A binder for this site has to handle positive charge and exposed hydrophobic surface at once. The target, a bacterial RelE/ParE family toxin from a type II toxin-antitoxin system, presents a largely helical face, bordered by a loop and a strand, where lysines and arginines lie among aromatic and aliphatic side chains. Covering the greasy parts also takes water away from the nearby charges, which is costly unless they find new partners.

Target sequence: MKKKAIYYEDRRNRRPVEKFINGFELKIKAKVLARIEFLEGRWQELRRPYVDALQEGLYELRVIFSGNQIRVIYAYMFSDYIVLLHGIIKKTREVPQEDMLKAKNRMNDFQMRFREGRIKLPKIE

Starting antibody Fv: VH: EVQLVESGGGLVQPGGSLRLSCAASGYTFTDYLMNWVRQAPGKGLEWVGWINTDNGDTTYAADFKRRFTFSLDTSKSTAYLQMNSLRAEDTAVYYCAKNGGTSRYLGGAFDVWGQGTLVTVSS VL: DIQLTQSPSSLSASVGDRVTITCSASQDVDVDFNWYQQKPGKAPKVLIYFASFLQSGVPSRFSGSGSGTDFTLTISSLQPEDFATYYCQQYYSFRWTFGQGTKVEIK

Nothing here is measured: the structures are predictions, and each change in binding is a computational model's assessment of them. Binder residues carry H: or L: for the heavy or light chain and are numbered sequentially along each chain, with no antibody numbering scheme. Target residues have no prefix. Each mutant is made from and compared with the baseline, the best design so far.

## Mutant 1: L:F53L and L:S93K

L:Phe53, in CDR-L2, rests against target Phe38, Leu46 and Tyr50, while L:Ser93, in CDR-L3, has no lasting contact with the toxin. With leucine and lysine in their places, the design is predicted to bind far worse than the starting baseline.

The model cannot place this mutant reliably, so there are no new contacts to read. Losing a flat ring from a partly aromatic patch is a plausible cause, but so is adding a lysine near a basic surface, and the pair does not separate them.

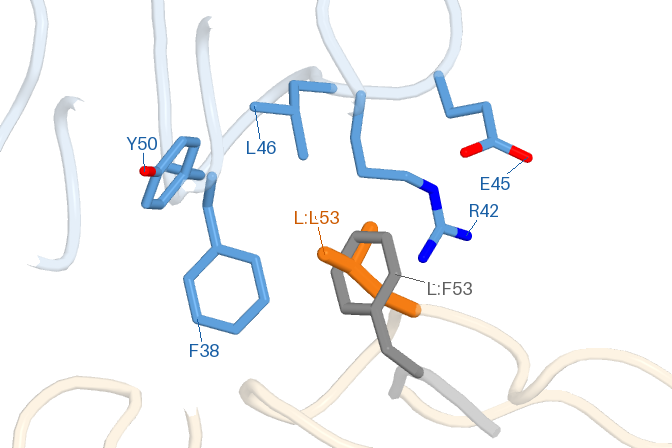
The L:F53L swap, with the old side chain in gray, the new one in orange, and target Phe38, Arg42, Glu45, Leu46 and Tyr50 in blue. In every panel, a dashed line is a polar contact in that particular model; some don't hold up in repeat predictions, and the text doesn't count them.

## Mutant 2: H:L106S and L:Y49N

Both swaps put in smaller, polar side chains. H:Leu106 of CDR-H3 lies against Lys31, and the framework residue L:Tyr49 touches Phe38 and hydrogen bonds to Arg42. Predicted affinity falls steeply.

No dependable bound arrangement emerges. Serine probably covers little of the lysine's hydrocarbon stem, and asparagine may be too short to reach the tyrosine's partners. Either loss could be responsible.

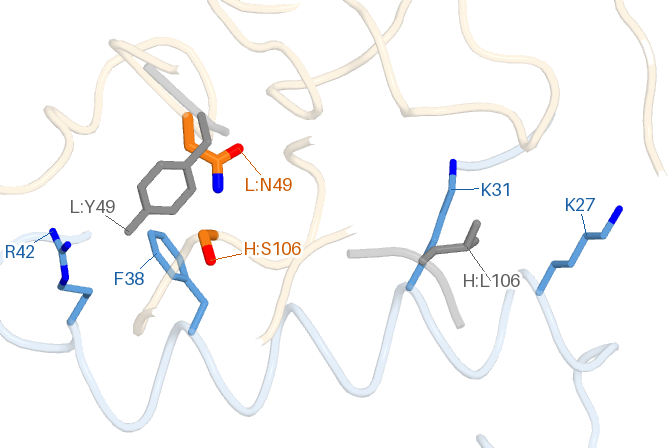
H:L106S and L:Y49N laid onto the earlier design's pose, with target Lys27, Lys31, Phe38 and Arg42.

## Mutant 3: L:D30G

L:Asp30 in CDR-L1 forms a salt bridge with Arg35, sits against Ile64 and hydrogen bonds to that residue's backbone. Swapping it for glycine is expected to hurt badly.

The complex is no longer well defined. The aspartate appears to tie the target's helix and strand to one point on the binder. Glycine has no carboxylate to do this, and it may also loosen the loop.

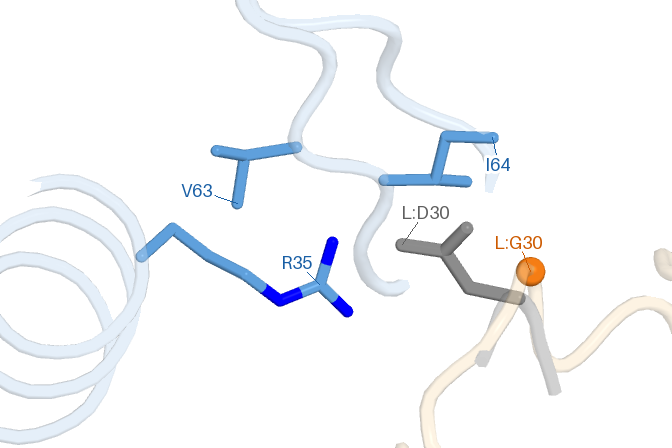
L:D30G beside target Arg35, Val63 and Ile64.

## Mutant 4: L:V31A and L:F50L

This mutant trims L:Val31 of CDR-L1, which touches target Tyr50, and takes the ring from L:Phe50 of CDR-L2, which lies against Arg35 and Phe38 while its backbone hydrogen bonds to target Tyr50. The modelled interaction gets much weaker.

The binder's position becomes uncertain. Both replacements are still hydrophobic, which suggests that size and shape matter at one or both sites.

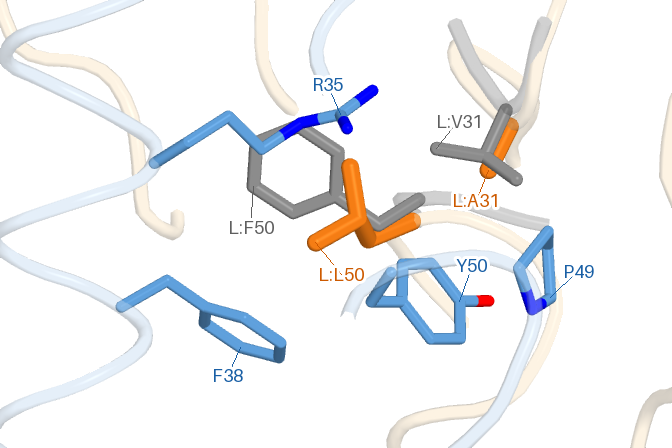
L:F50L and L:V31A with target Arg35, Phe38, Pro49 and Tyr50.

## Mutant 5: L:D32K

Lysine reverses the charge of L:Asp32, a CDR-L1 residue that forms salt bridges with Lys31 and Arg35. Predicted binding is far weaker.

Although the model offers no trustworthy geometry, the likely reason is simple: a positive group now stands where a negative one balanced the target's basic side chains, so attraction turns to repulsion.

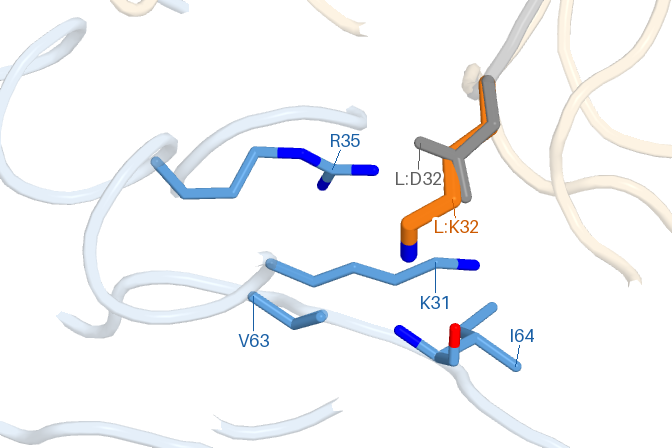
L:D32K laid onto the earlier design's pose, near target Lys31, Arg35, Val63 and Ile64.

## Mutant 6: L:F53M

Here methionine alone replaces L:Phe53, the ring that meets Phe38, Leu46 and Tyr50. The mutant is predicted to bind much worse.

It has no clear docked position. Methionine is nonpolar and not much smaller than phenylalanine, so this single swap suggests that the patch prefers a rigid, flat surface to a flexible chain.

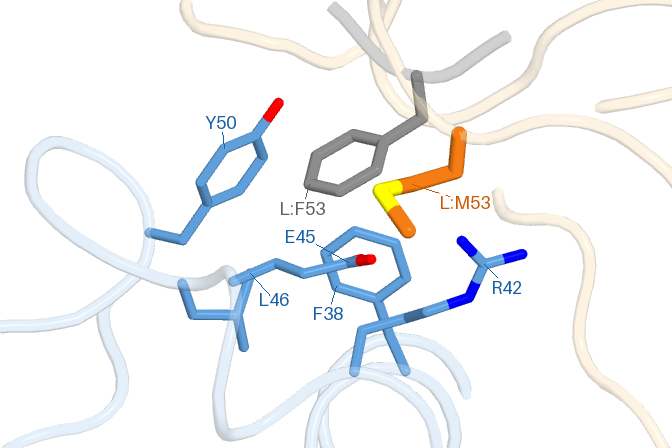
L:F53M among target Phe38, Arg42, Glu45, Leu46 and Tyr50.

## Mutant 7: H:S103M and L:F53E

H:Ser103 in CDR-H3, which only grazes Ala34 and Glu37, becomes methionine, and L:Phe53 gives its place on Phe38, Leu46 and Tyr50 to glutamate. Together the swaps are expected to hurt severely.

New contacts cannot be assigned with any confidence. A carboxylate is costly to bury against hydrophobic residues, and nearby Arg42 seemingly does not make up for that. The added bulk in CDR-H3 may also contribute.

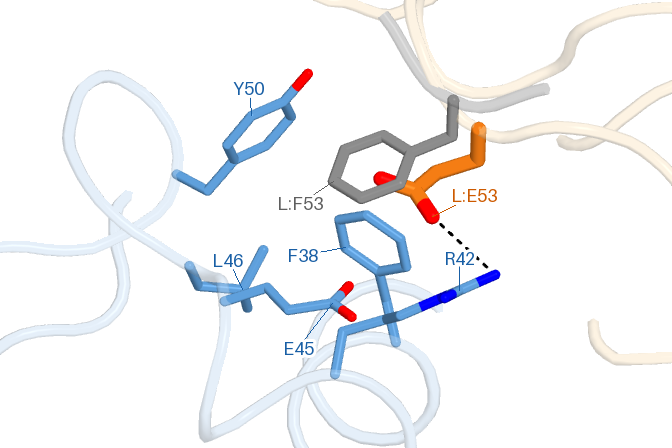
L:F53E with target Phe38, Arg42, Glu45, Leu46 and Tyr50.

## Mutant 8: L:S52I

L:Ser52 in CDR-L2 hydrogen bonds to target Tyr50. When it becomes isoleucine, predicted affinity falls sharply.

The model settles on no convincing complex. Isoleucine lacks the hydroxyl and adds a branched side chain, so the cause could be the missing hydrogen bond, crowding against the target's loop, or both.

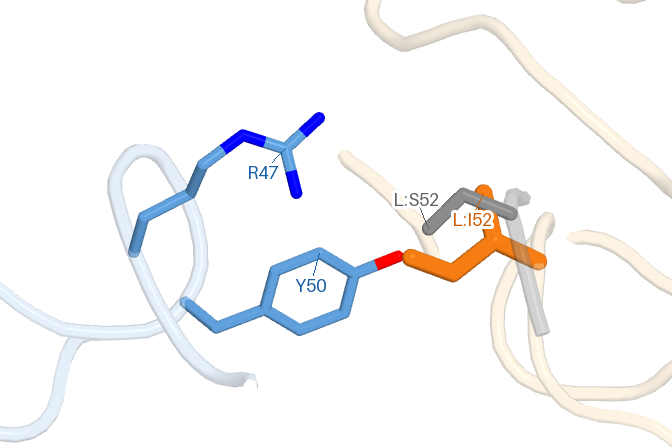
L:S52I next to target Arg47 and Tyr50.

## Mutant 9: L:D32E

Glutamate keeps the charge of L:Asp32, the partner of Lys31 and Arg35, and extends it by a methylene group. The modelled interaction gets stronger, and L:D32E enters the baseline.

L:Glu32 keeps the salt bridge to Lys31 and now also lies along that side chain, though the bridge to Arg35 is absent from this model. The extra length probably allows a closer fit to the lysine. Taken with L:D32K, the result points to a position that needs negative charge and benefits from reach.

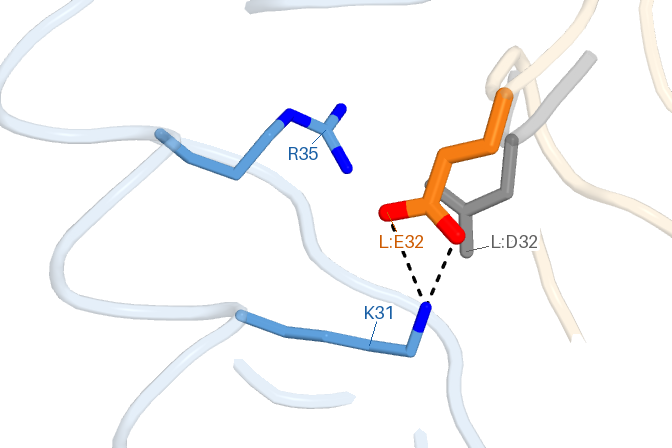
L:D32E with target Lys31 and Arg35.

## Mutant 10: L:F50L and L:F53G

In the new baseline, L:Phe50 contacts Arg35, Phe38 and Tyr50 and keeps its backbone hydrogen bond, while L:Phe53 meets Phe38, Arg42, Glu45, Leu46 and Tyr50. With leucine and glycine in their places, predicted binding is much weaker.

The binding mode is left unresolved. Removing both rings presumably strips away much of the cover that CDR-L2 gives Phe38, though the share due to each swap is unknown.

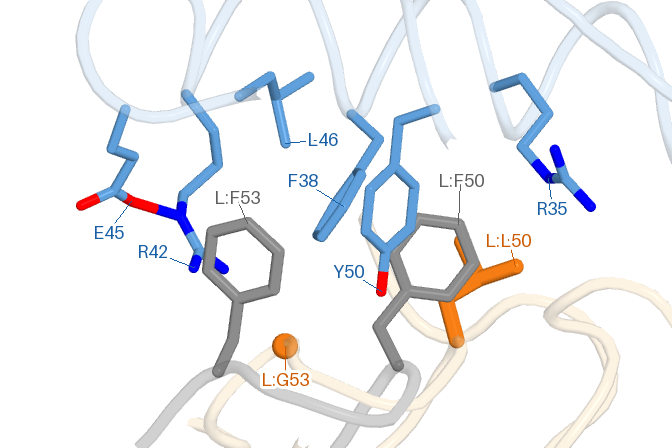
L:F50L and L:F53G with target Arg35, Phe38, Arg42, Glu45, Leu46 and Tyr50.

## Mutant 11: H:L106F and L:F94Q

H:Leu106, which in this baseline just brushes Ala34, becomes phenylalanine. L:Phe94 of CDR-L3, which rests on Lys27, Lys31 and Phe65, becomes glutamine. The design is predicted to bind worse.

H:Phe106 finds no stable partner, L:Gln94 makes only a glancing contact with Lys27, and H:Tyr105 loses its contact with Ala34. The pair seems to trade a well-used ring for an idle one, although neither swap is tested alone.

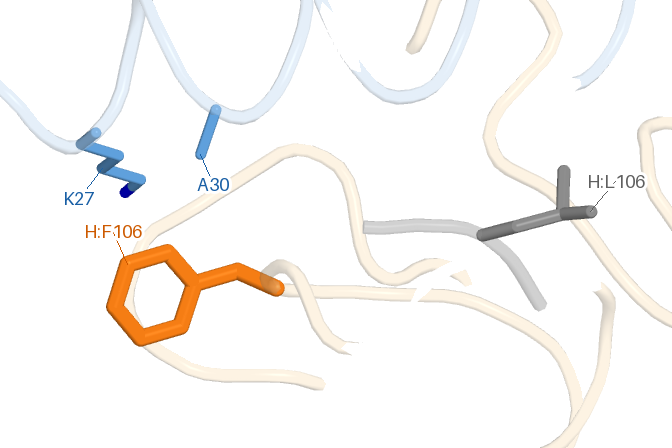
H:L106F, with the old binder laid onto the new pose, near target Lys27 and Ala30.

## Mutant 12: L:Y49W

Tryptophan replaces L:Tyr49, which sits against Phe38 and hydrogen bonds to Arg42. Predicted affinity falls.

L:Trp49 touches both Phe38 and Arg42, but the hydrogen bond is gone and L:Phe53 no longer contacts Arg42. The larger ring apparently cannot repay the loss of the hydroxyl, and it may come between the arginine and L:Phe53.

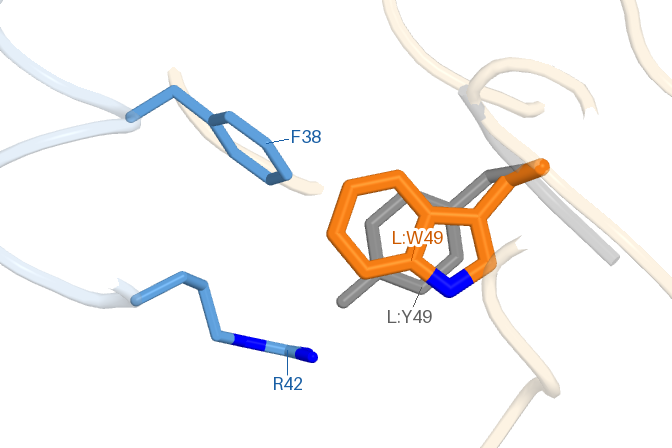
L:Y49W against target Phe38 and Arg42.

## Mutant 13: H:Y105V and L:Y92D

H:Tyr105 of CDR-H3 covers Ala30, Leu33 and Ala34. L:Tyr92 of CDR-L3 leans on Phe65, hydrogen bonds to the backbone of Ser66, and uses its own backbone to hydrogen bond with Lys31. Changing them to valine and aspartate is expected to help, and both swaps join L:D32E in the baseline.

H:Val105 keeps contact with Ala34. L:Asp92 still touches Phe65 and forms a salt bridge with Lys31. L:Asp30 also gains a salt bridge and close contact with Lys31, while L:Phe94 lets go of Lys31 and Phe65. The gathering of carboxylates around that lysine is a likely source of the gain, but the smaller heavy-chain residue may play a part too.

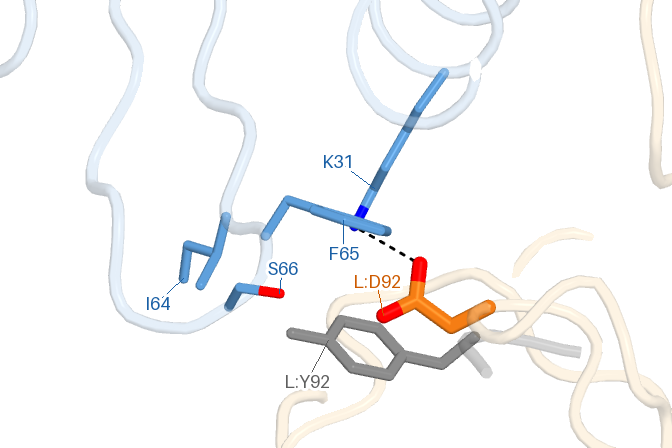
L:Y92D with target Lys31, Ile64, Phe65 and Ser66.

## Mutant 14: L:F50Y and L:F94W

Both positions stay aromatic. L:Phe50 lies on Arg35 and Phe38, with its backbone hydrogen bonded to target Tyr50, and L:Phe94 now contacts only Lys27. Predicted affinity rises, so both swaps are carried forward.

L:Trp94 extends to Leu26 as well as Lys27, and its broader ring plausibly buries more nonpolar surface. L:Tyr50 makes the same contacts as the phenylalanine, so they reveal no role for its hydroxyl. The gain can be assigned only to the pair.

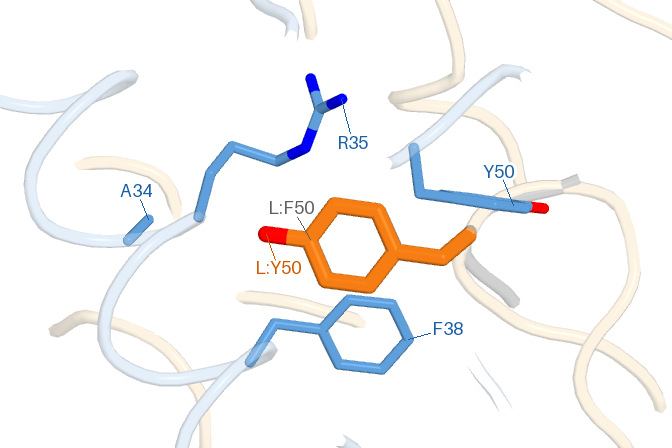
L:F50Y with target Ala34, Arg35, Phe38 and Tyr50.

## Mutant 15: L:D30E and L:D92G

L:Asp30 bridges to Lys31 and Arg35, touches Ile64 and hydrogen bonds to its backbone, while L:Asp92 pairs with Lys31 and touches Phe65. With the first lengthened to glutamate and the second cut to glycine, the modelled interaction gets far weaker.

No reliable structure results. Glycine removes a partner of Lys31, and glutamate may overshoot the spacing needed to meet both Arg35 and the Ile64 backbone. Either could explain the drop, so the benefit of a longer acid at L:32 should not be assumed at L:30.

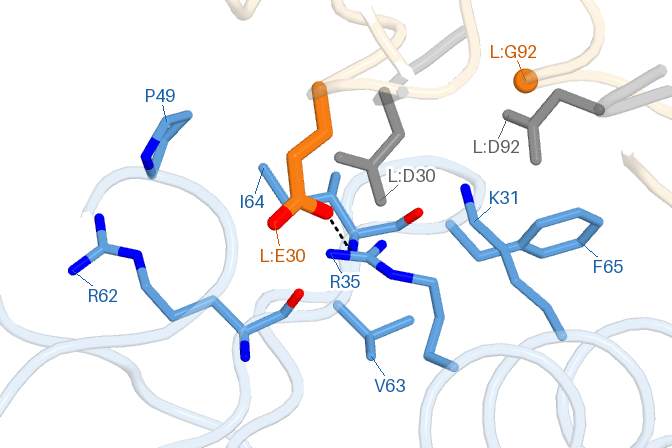
L:D30E and L:D92G with target Lys31, Arg35, Pro49, Arg62, Val63, Ile64 and Phe65.

## Mutant 16: L:F53A

Alanine removes the ring of L:Phe53, here in contact with Phe38, Arg42, Leu46 and Tyr50. Predicted binding is weaker, and the swap is not kept.

L:Ala53 reaches only Phe38, and a new hydrogen bond from the backbone of L:Leu54 to Arg42 seems too little to offset the lost packing. The penalty is milder than for methionine, but the baselines differ: the later interface may tolerate the loss better, or a small residue may fit more easily than a long, flexible one.

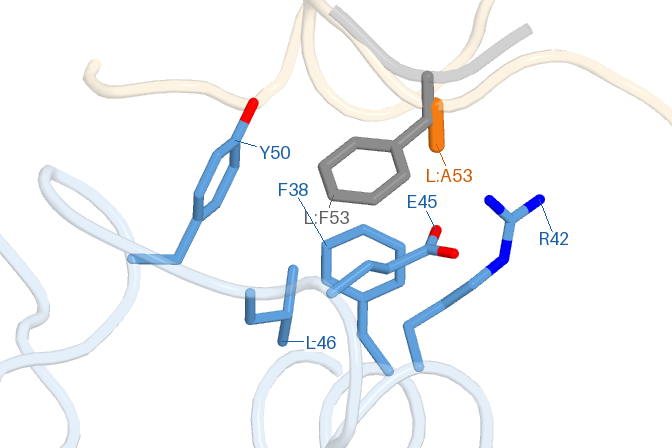
L:F53A with target Phe38, Arg42, Glu45, Leu46 and Tyr50.

## The resulting design

Mutant 14 is the best design overall and is predicted to bind far better than the start, with a well-defined modelled interface. It carries H:Y105V, L:D32E, L:F50Y, L:Y92D and L:F94W.

Its sequence: VH: EVQLVESGGGLVQPGGSLRLSCAASGYTFTDYLMNWVRQAPGKGLEWVGWINTDNGDTTYAADFKRRFTFSLDTSKSTAYLQMNSLRAEDTAVYYCAKNGGTSRVLGGAFDVWGQGTLVTVSS VL: DIQLTQSPSSLSASVGDRVTITCSASQDVDVEFNWYQQKPGKAPKVLIYYASFLQSGVPSRFSGSGSGTDFTLTISSLQPEDFATYYCQQYDSWRWTFGQGTKVEIK

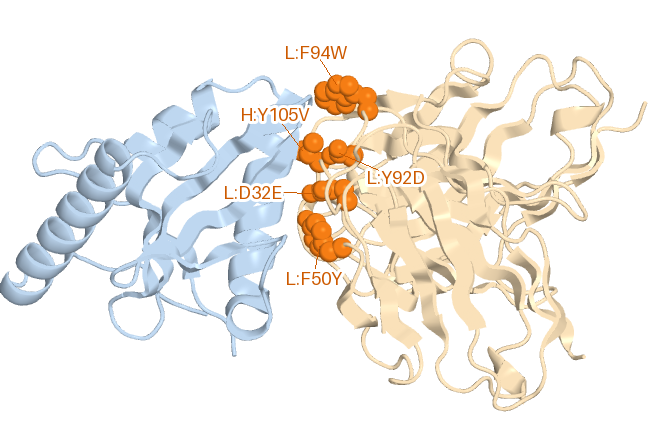
The whole final complex, with the target in pale blue, the binder in pale orange and the side chains that differ from the start as orange spheres.

The predictions favor an interface carried mainly by the light chain, with acidic side chains facing Lys31 and Arg35. In the final model, L:Asp30 and L:Glu32 each pair with both residues, and L:Asp92 joins them at Lys31. Single swaps support aspartate over glycine at L:30 and glutamate over aspartate at L:32.

Around target Phe38, Leu46 and Tyr50, they favor aromatic rings with well-placed hydroxyls nearby: phenylalanine at L:53, tyrosine at L:49 to hydrogen bond with Arg42, and serine at L:52 to hydrogen bond with Tyr50. Paired swaps also suggest an aromatic residue at L:50 and a broad ring at L:94, over Leu26 and Lys27. CDR-H3 lies along the helix near Ala30 and Ala34, where valine appears sufficient at H:105.

The changes to avoid, on these predictions, are positive charge at L:32, loss of the acid at L:30, a bulky nonpolar residue at L:52, tryptophan at L:49, and removal of the ring at L:53, even when its replacement is hydrophobic.